The target is a regulatory helix-turn-helix protein of the LysR family, from Gammaproteobacteria.

Target sequence: MFAQDSRKEHSEKQRMLNSNSLRKLDMQDLMVFNAVYEQSSVSGVSEALCVSQSTVSYCLKKLRTCFKDELFINTRTGMRPTFKAEGMYDHVRSILQSINLCHAGAGSPMPRPGDRSLHPADA

The starting design is a 66-residue minibinder: PPNMSPRARRLYDEAQSILVRLMSAIINLLESGDEDDPEARAEIYRLRTEFLRVMAEFKAELRRSA

Computed backbone of the complex, before any changes:
Amino acid sequence: MFAQDSRKEHSEKQRMLNSNSLRKLDMQDLMVFNAVYEQSSVSGVSEALCVSQSTVSYCLKKLRTCFKDELFINTRTGMRPTFKAEGMYDHVRSILQSINLCHAGAGSPMPRPGDRSLHPADA
Amino acid sequence: PPNMSPRARRLYDEAQSILVRLMSAIINLLESGDEDDPEARAEIYRLRTEFLRVMAEFKAELRRSA
Repeated sequence: MFAQDSRKEHSEKQRMLNSNSLRKLDMQDLMVFNAVYEQSSVSGVSEALCVSQSTVSYCLKKLRTCFKDELFINTRTGMRPTFKAEGMYDHVRSILQSINLCHAGAGSPMPRPGDRSLHPADA
Repeated sequence: PPNMSPRARRLYDEAQSILVRLMSAIINLLESGDEDDPEARAEIYRLRTEFLRVMAEFKAELRRSA
């Protein structure tokens, strides 16, 4: 309740960014998501992807806005995924592997139909 | 992204639109409490397939436009 009153202008800007953010989600954002999941830290991701920490933070902000979830929570041991992020990980990894954006030498096995993830099932 | 041909930009925008729908469908499945819902899983698979197809066309267009 109290947070709404303190940053009303900020909330309006956030809604505008949400509308635009749906059109701005891209592959770098998903690469950052997976790297954060695997490295558990912003600085580790920055090093692994060769992007600035501010770029990593910006991508995380976009992901949080787009999917309306914190996705990763800061803890003393690093960033811990939320339940939603845990469920997303295999889906995002499979997508990234299938499109081979970081090309060259990335051998990506297609996820098989019937893996626990994305197959349209006969239940 | 660099300057792209109009076709490459259209493919990129289409892929990004599908990606958002795909990720939203995945999140909706995870939140539903029924992760084995066959209609939801079928929709995810359809969207993933379409996304990969459009991305393949986009990559091919970038090579032609480079």

The site on the target is mostly helical and includes Leu22 to Leu30, Phe67, and the stretch from Lys84 to His103. Two binder helices lie against it. All structures and effects described here come from modelling, and none has been checked by experiment. Each mutant is built on and compared with the best design so far, called the parent sequence. Changes are always in the binder.

## Mutant 1

Ile26, in helix 1, packs against target His91 and is changed to Phe. The predicted effect is strongly negative, and no reliable pose emerges. The aromatic ring may be too bulky for this spot. Ile26 stays.

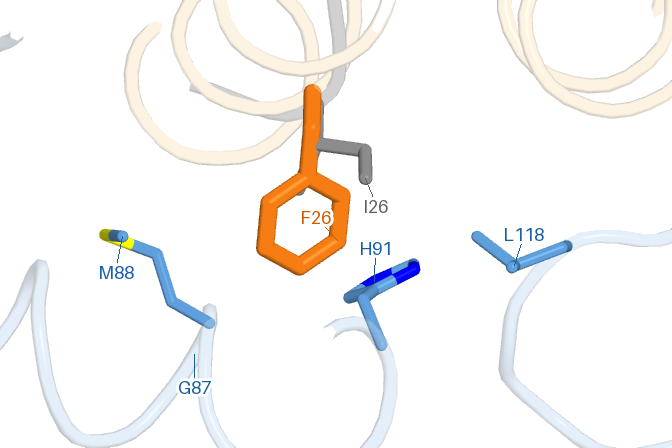
Ile26 to Phe, overlaid on the parent pose near target Gly87, Met88 and His91, with the old side chain gray, the new one orange and target residues blue. Each close-up shows one of several predicted models, with close polar atoms joined by dashes; the description keeps to bonds found in a majority of the models.

## Mutant 2

Leu19 to Val shortens a helix 1 side chain that touches target Leu25, Asp26, Met27 and Leu30. The modelled interface deteriorates sharply, leaving the binder's placement uncertain. Valine probably cannot reach far enough to fill this largely hydrophobic patch, and Leu19 is retained.

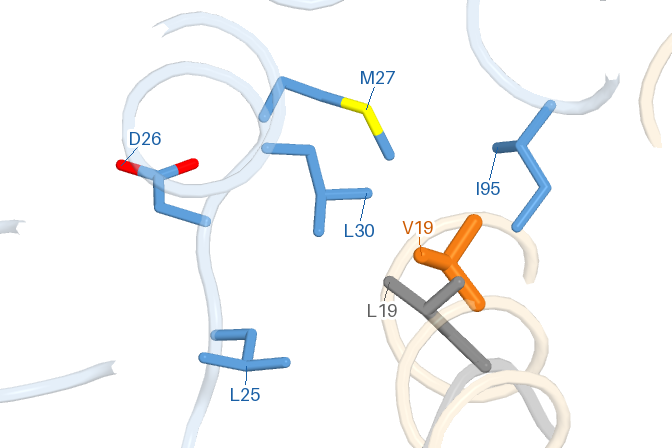
Leu19 to Val beside target Leu25, Asp26, Met27 and Leu30.

## Mutant 3

In helix 2, Lys59 hydrogen-bonds to the backbone of target Ile99. It is changed to Phe. This mutant is predicted to bind more tightly and becomes the parent sequence. The pose shifts, and the ring packs against target Ile99, Cys102 and His103. Binder Met55 also reaches target Cys102, while Leu19 and Phe51 lose target Asp26 and Ile95, respectively. Covering this surface with a ring seems to be worth more than the hydrogen bond.

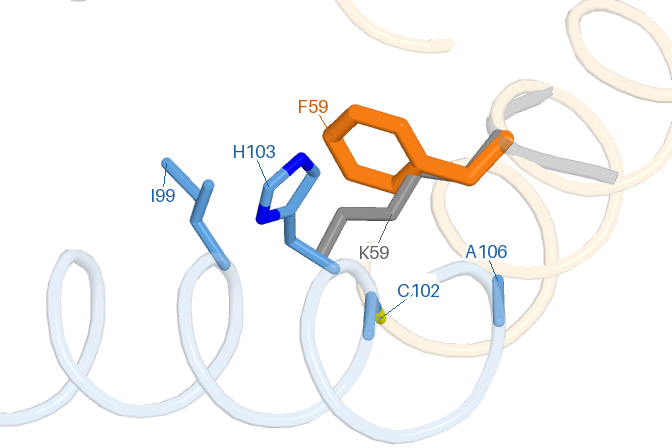
Lys59 to Phe near target Ile99, Cys102 and His103, with the old binder overlaid on the new pose.

## Mutant 4

Ile26, lying against target His91, is changed to its isomer Leu. The change is predicted to destabilize the complex and is dropped. Leucine still touches target His91; elsewhere, binder Phe51 regains target Ile95 and Met55 loses target Cys102. These contacts offer no clear explanation, though isoleucine's branching may fit better.

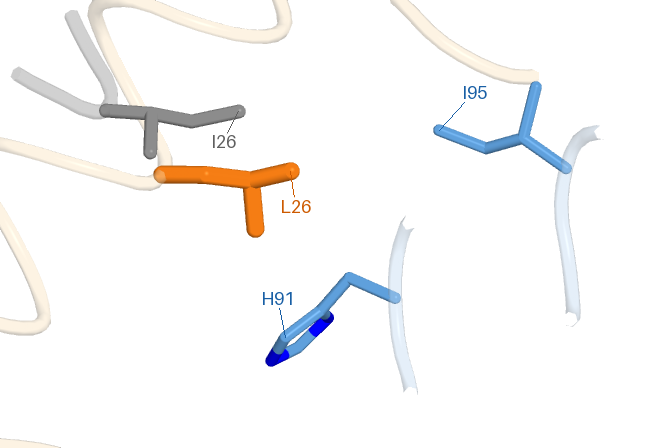
Ile26 to Leu with target His91 and Ile95.

## Mutant 5

This mutant combines Val20 to Trp in helix 1 with Arg48 to Leu, Leu52 to Met and Phe59 to Ser in helix 2. Val20 touches target Leu22, Arg48 grazes target Ser94 and Ser98, Leu52 meets target Ser98 and Cys102, and Phe59 covers target Ile99, Cys102 and His103.

Binding is predicted to be much weaker, so the parent sequence stands. Trp20 lies on target Arg23, Leu48 on target Ser94 and Ile95, and Met52 on target Ser98, while Ser59 has no lasting partner. Losing the ring at 59 is a plausible cause, but the changes cannot be separated.

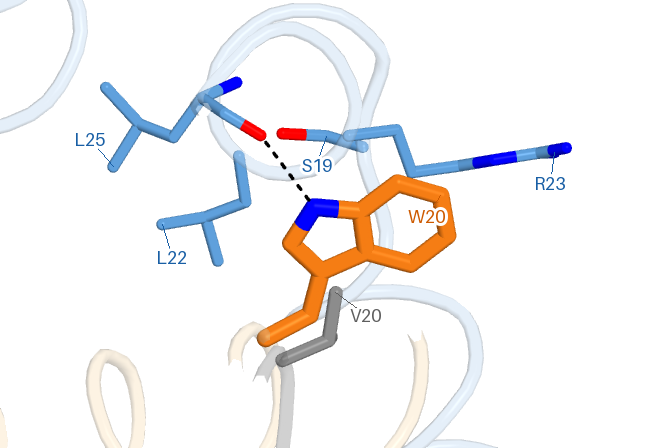
Val20 to Trp near target Ser19, Leu22, Arg23 and Leu25.

## Mutant 6

Val20 to Met replaces the side chain on target Leu22, and Arg63 to Gln replaces a helix 2 residue that brushes target Ala106. The predicted effect is neutral, and neither change is kept. Met20 moves onto target Lys24 and Leu25, and Gln63 makes no persistent contact. Binder Met23, Ile27 and Leu52 each give up some packing, which may offset any gain.

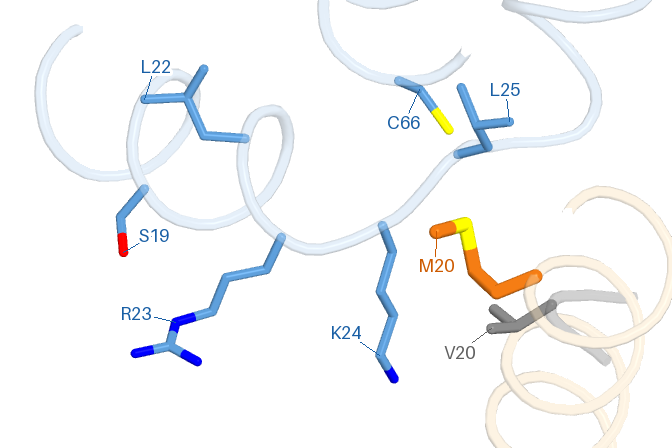
Val20 to Met near target Leu22, Arg23, Lys24 and Leu25.

## Mutant 7

Arg63, in marginal contact with target Ala106, is changed to Phe. The modelled interface is about as good as before, and Arg63 stays. The ring does pack against target His103, but this position may be too peripheral for that to matter.

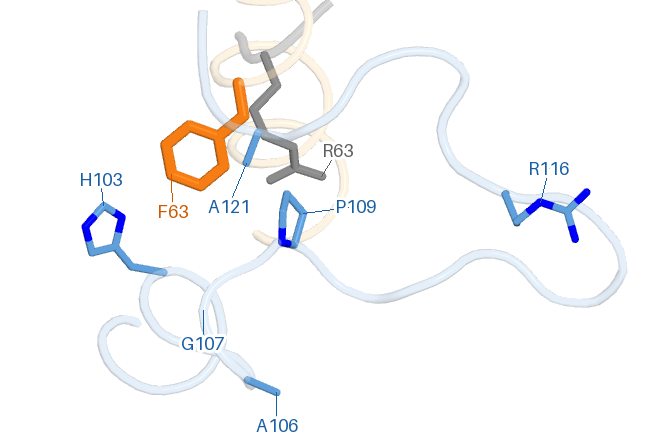
Arg63 to Phe near target His103, Ala106 and Arg116.

## Mutant 8

Met23 in helix 1 rests on target Leu30 and Phe67 and is changed to Trp. The mutant is predicted to bind more weakly and is set aside. Tryptophan keeps those partners and adds target Leu22, Leu25, Met88 and Val92. Other contacts rearrange, with binder Met55 leaving target Cys102. Despite its wider reach, the rigid ring may crowd a hydrophobic pocket that flexible methionine fits comfortably.

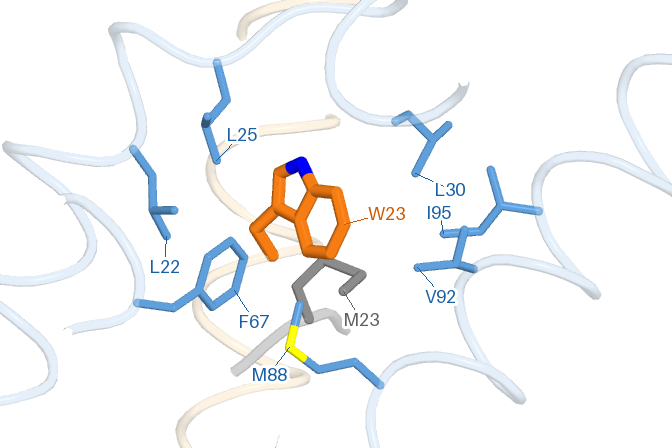
Met23 to Trp among target Leu22, Leu25, Leu30, Phe67, Met88 and Val92.

## Mutant 9

Gln16, in helix 1, hydrogen-bonds to the backbone of target Leu25 and is changed to Arg. The modelled interface improves, making this the parent sequence. Arginine bonds to the backbone of both target Arg23 and Leu25, and it packs against and forms a salt bridge with target Asp26. Binder Tyr12 also gains a hydrogen bond to that aspartate. This polar network appears to outweigh the loss of target Cys102 packing by binder Leu52 and Met55.

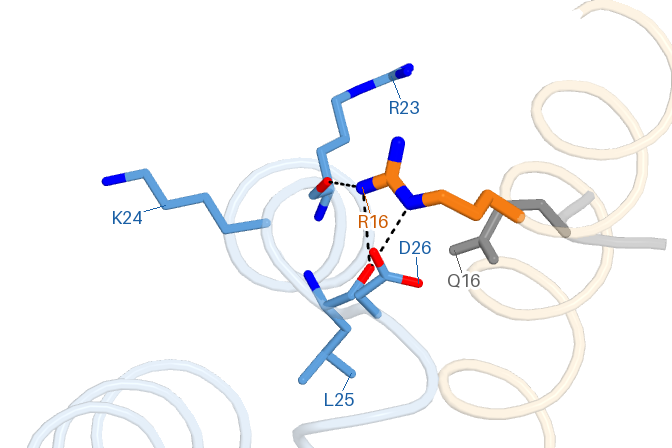
Gln16 to Arg beside target Arg23, Lys24, Leu25 and Asp26.

## Mutant 10

Leu30 to Phe and Glu31 to Leu alter neighbors in helix 1. Leu30 packs against target Gly87 and Met88, and Glu31 forms a salt bridge with target Lys84. Together the changes are predicted to destabilize the complex severely, and both are dropped. Phe30 touches target Lys84 and Gly87, Leu31 only skims the lysine, and binder Phe59 loses target Ile99. The missing charge pair, the added bulk or both could be responsible.

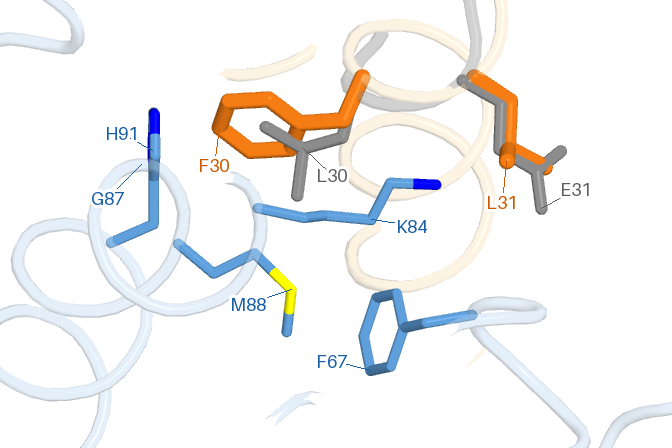
Leu30 to Phe and Glu31 to Leu near target Lys84, Gly87 and Met88, with the old binder overlaid on the new pose.

## Mutant 11

Ser24 to Gln lengthens a helix 1 residue that just reaches target Leu22. Predicted binding is essentially unchanged, and Ser24 is retained. Glutamine packs against that leucine and binder Leu52 recovers target Cys102, but neither contact seems to add much.

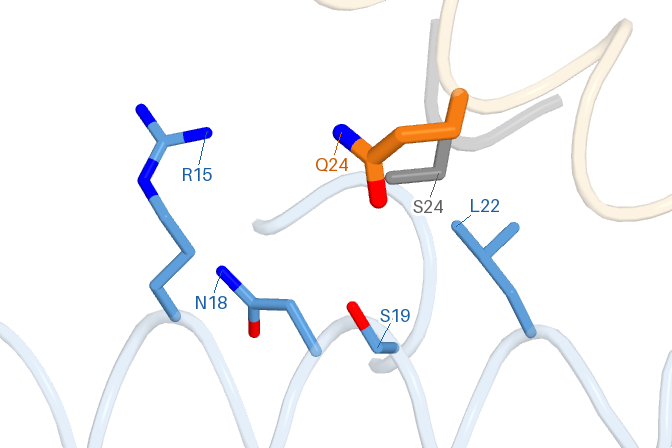
Ser24 to Gln near target Asn18, Ser19 and Leu22.

## Mutant 12

Leu30, which sits on target Gly87 and Met88, is changed to Glu. The predicted effect is negligible, so the parent sequence remains. Glutamate still packs against target Met88, and binder Leu19 picks up target Met27. The position is probably exposed enough to tolerate a charge.

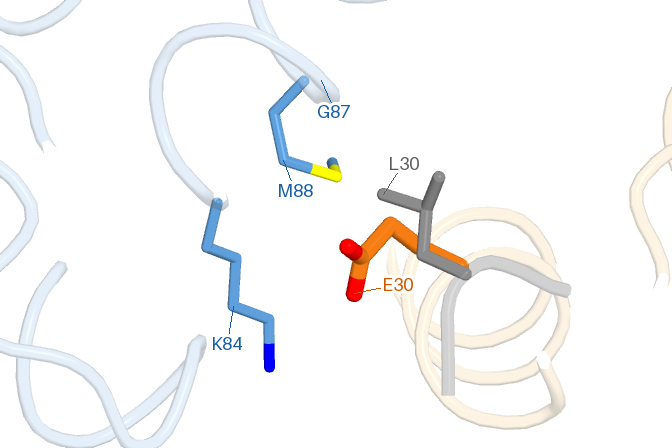
Leu30 to Glu with target Lys84, Gly87 and Met88.

## Mutant 13

The changes are Tyr12 to Met, Ile26 to Tyr, Met55 to Trp and Arg63 to Ser. Tyr12 packs against and hydrogen-bonds to target Asp26, Ile26 touches target Met88 and His91, Met55 touches target Met27, and Arg63 grazes target Cys102, His103 and Gly105.

The modelled interface deteriorates greatly, with no dependable pose, and nothing is carried forward. The aromatic at 26 is a suspect, given the earlier result with Phe, but the other changes may contribute.

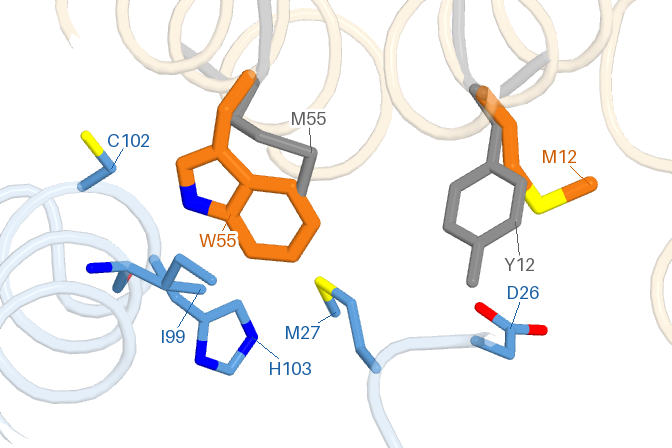
Met55 to Trp and Tyr12 to Met, overlaid on the parent pose near target Asp26, Met27, Ile99 and Cys102.

## Mutant 14

Phe59 to Leu replaces the ring on target Ile99, Cys102 and His103 with a smaller hydrophobic group. The predicted effect is negative, and Phe59 stays. Leucine keeps target Cys102 and His103 but misses Ile99, and binder Met55 loses target Met27. The ring's breadth is probably needed to span the patch.

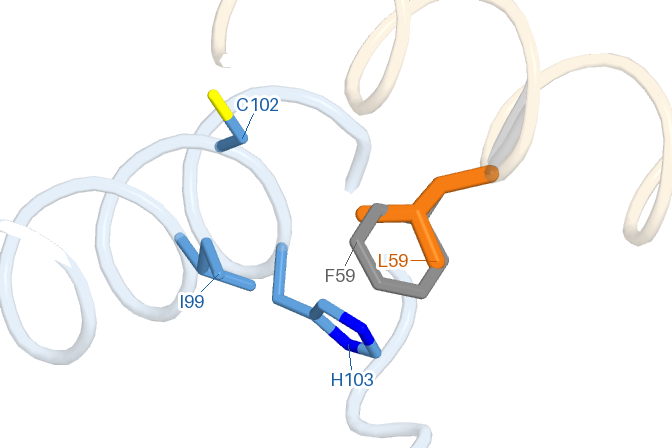
Phe59 to Leu near target Ile99, Cys102 and His103, with the old binder overlaid on the new pose.

## Mutant 15

Arg16 bonds to the backbone of target Arg23 and Leu25 and pairs with target Asp26. It is changed to Lys. Weaker binding is predicted, so Arg16 is kept. Lysine merely brushes target Leu25, while binder Arg48 loses a hydrogen bond to target Ser94 and Met55 leaves target Met27. Positive charge alone appears insufficient, likely because arginine's guanidinium group can bond in several directions at once.

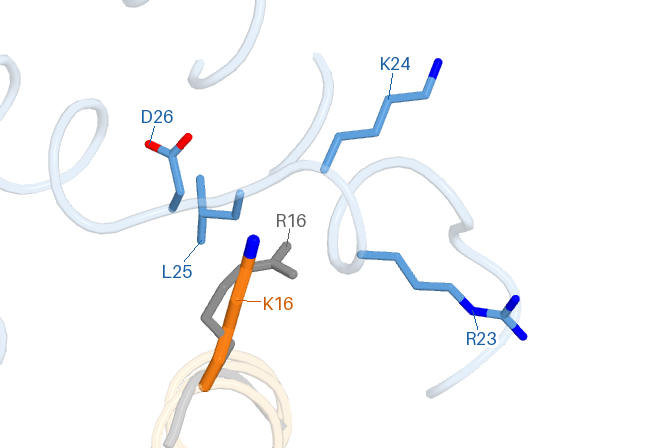
Arg16 to Lys beside target Arg23, Leu25 and Asp26.

## Mutant 16

Phe51 to Tyr and Phe59 to Met both fall in helix 2. Phe51 touches target Met27, Ile95 and Ile99, and Phe59 touches target Ile99, Cys102 and His103. The pair is predicted to destabilize the complex and is discarded. Tyr51 retains only target Ile95, and Met59 just grazes target Met27. Binder Arg16 also loses its salt bridge and its bond to target Leu25. Poorer hydrophobic coverage may be the cause, though neither change can be singled out.

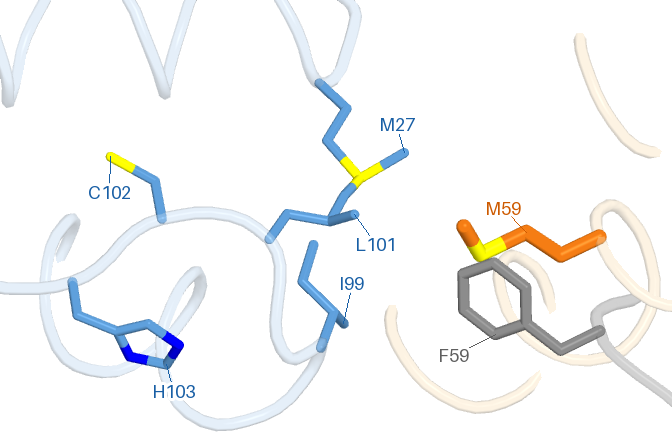
Phe59 to Met near target Met27, Ile99, Cys102 and His103.

## Mutant 17

Leu30 to Val and Glu31 to Asp shorten the residues that meet target Gly87 and Met88 and pair with target Lys84. The predicted effect is positive, and both enter the parent sequence. Val30 keeps the packing and Asp31 the salt bridge. Binder Ile27 now reaches target Met88, and Arg48 gains packing and a backbone hydrogen bond at target Ser94. Shorter side chains may let the binder settle closer, but their separate contributions are unknown.

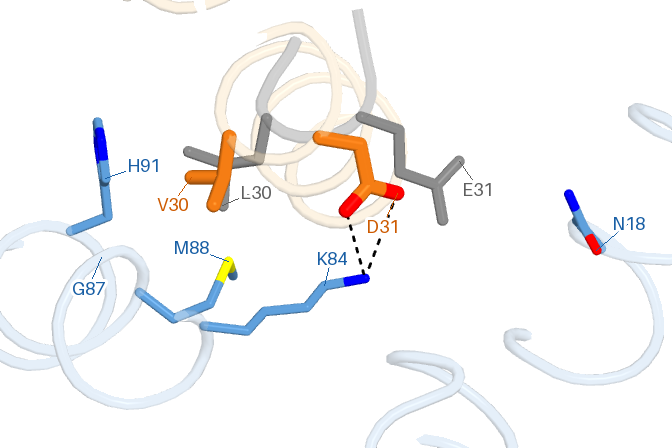
Leu30 to Val and Glu31 to Asp near target Lys84, Gly87 and Met88.

## Mutant 18

This mutant combines Ile27 to Ser, Asp34 to Asn, Arg48 to His and Phe51 to Leu. Ile27 packs against target Phe67 and Met88, and Asp34 lies in a loop with no steady partner. Arg48 packs against target Ser94 and hydrogen-bonds to it and to Ser98, while Phe51 touches target Ile99.

The set is predicted to stabilize the complex and is carried forward. Ser27 still touches target Phe67 and adds a hydrogen bond to target Lys84. His48 packs against target Ser94 and Ile95 and bonds to Ser98. Leu51 lightly contacts target Met27, Ile95 and Ile99, and Asn34 remains unengaged. Binder Val30 gains target Lys84 and Leu52 gains target Ile99, while Tyr12 loses target Met27. Closer engagement of the lysine may help, but no change is isolated.

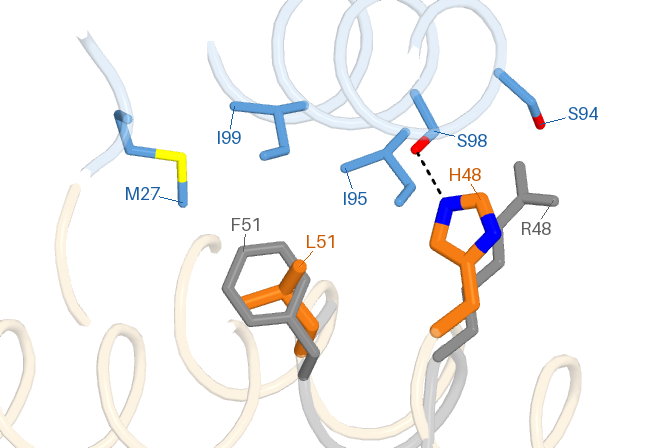
Arg48 to His and Phe51 to Leu near target Ser94, Ile95, Ser98 and Ile99.

## What the target wants

Mutant 18 is the best design overall. It is predicted to bind much more tightly than the start, and its interface is modelled with confidence.

Final sequence: PPNMSPRARRLYDEARSILVRLMSAISNLVDSGNEDDPEARAEIYRLHTELLRVMAEFFAELRRSA

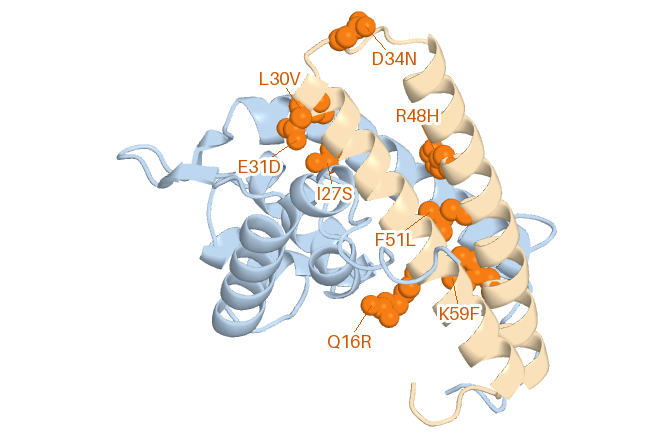
The final complex, with the target pale blue, the binder pale orange and side chains that differ from the start shown as orange spheres.

The predictions favor a hydrophobic center with polar contacts at either end of binder helix 1. In the center, they favor Leu19 reaching target Met27 and Leu30, flexible Met23 against target Phe67 and Val92, and Ile26 on target Met88 and His91. At one end, Arg16 engages target Asp26 and the nearby backbone, supported by Tyr12. At the other, compact Ser27, Val30 and acidic Asp31 gather around target Lys84, although these arrived only in combinations.

On helix 2, the clearest predicted preference is for Phe59 across target Ile99, Cys102 and His103, with His48 and Leu52 covering the stretch from target Ser94 to Ile99. Added packing at binder positions 24 and 63 brings no predicted gain, even though Arg63 ends up near the like-charged target Arg116.

The predictions argue against shortening Leu19, enlarging Met23 to Trp, replacing Ile26 with Leu or an aromatic, swapping Arg16 for Lys, or shrinking Phe59. They also disfavor a bulky residue at 30 combined with loss of the acid at 31.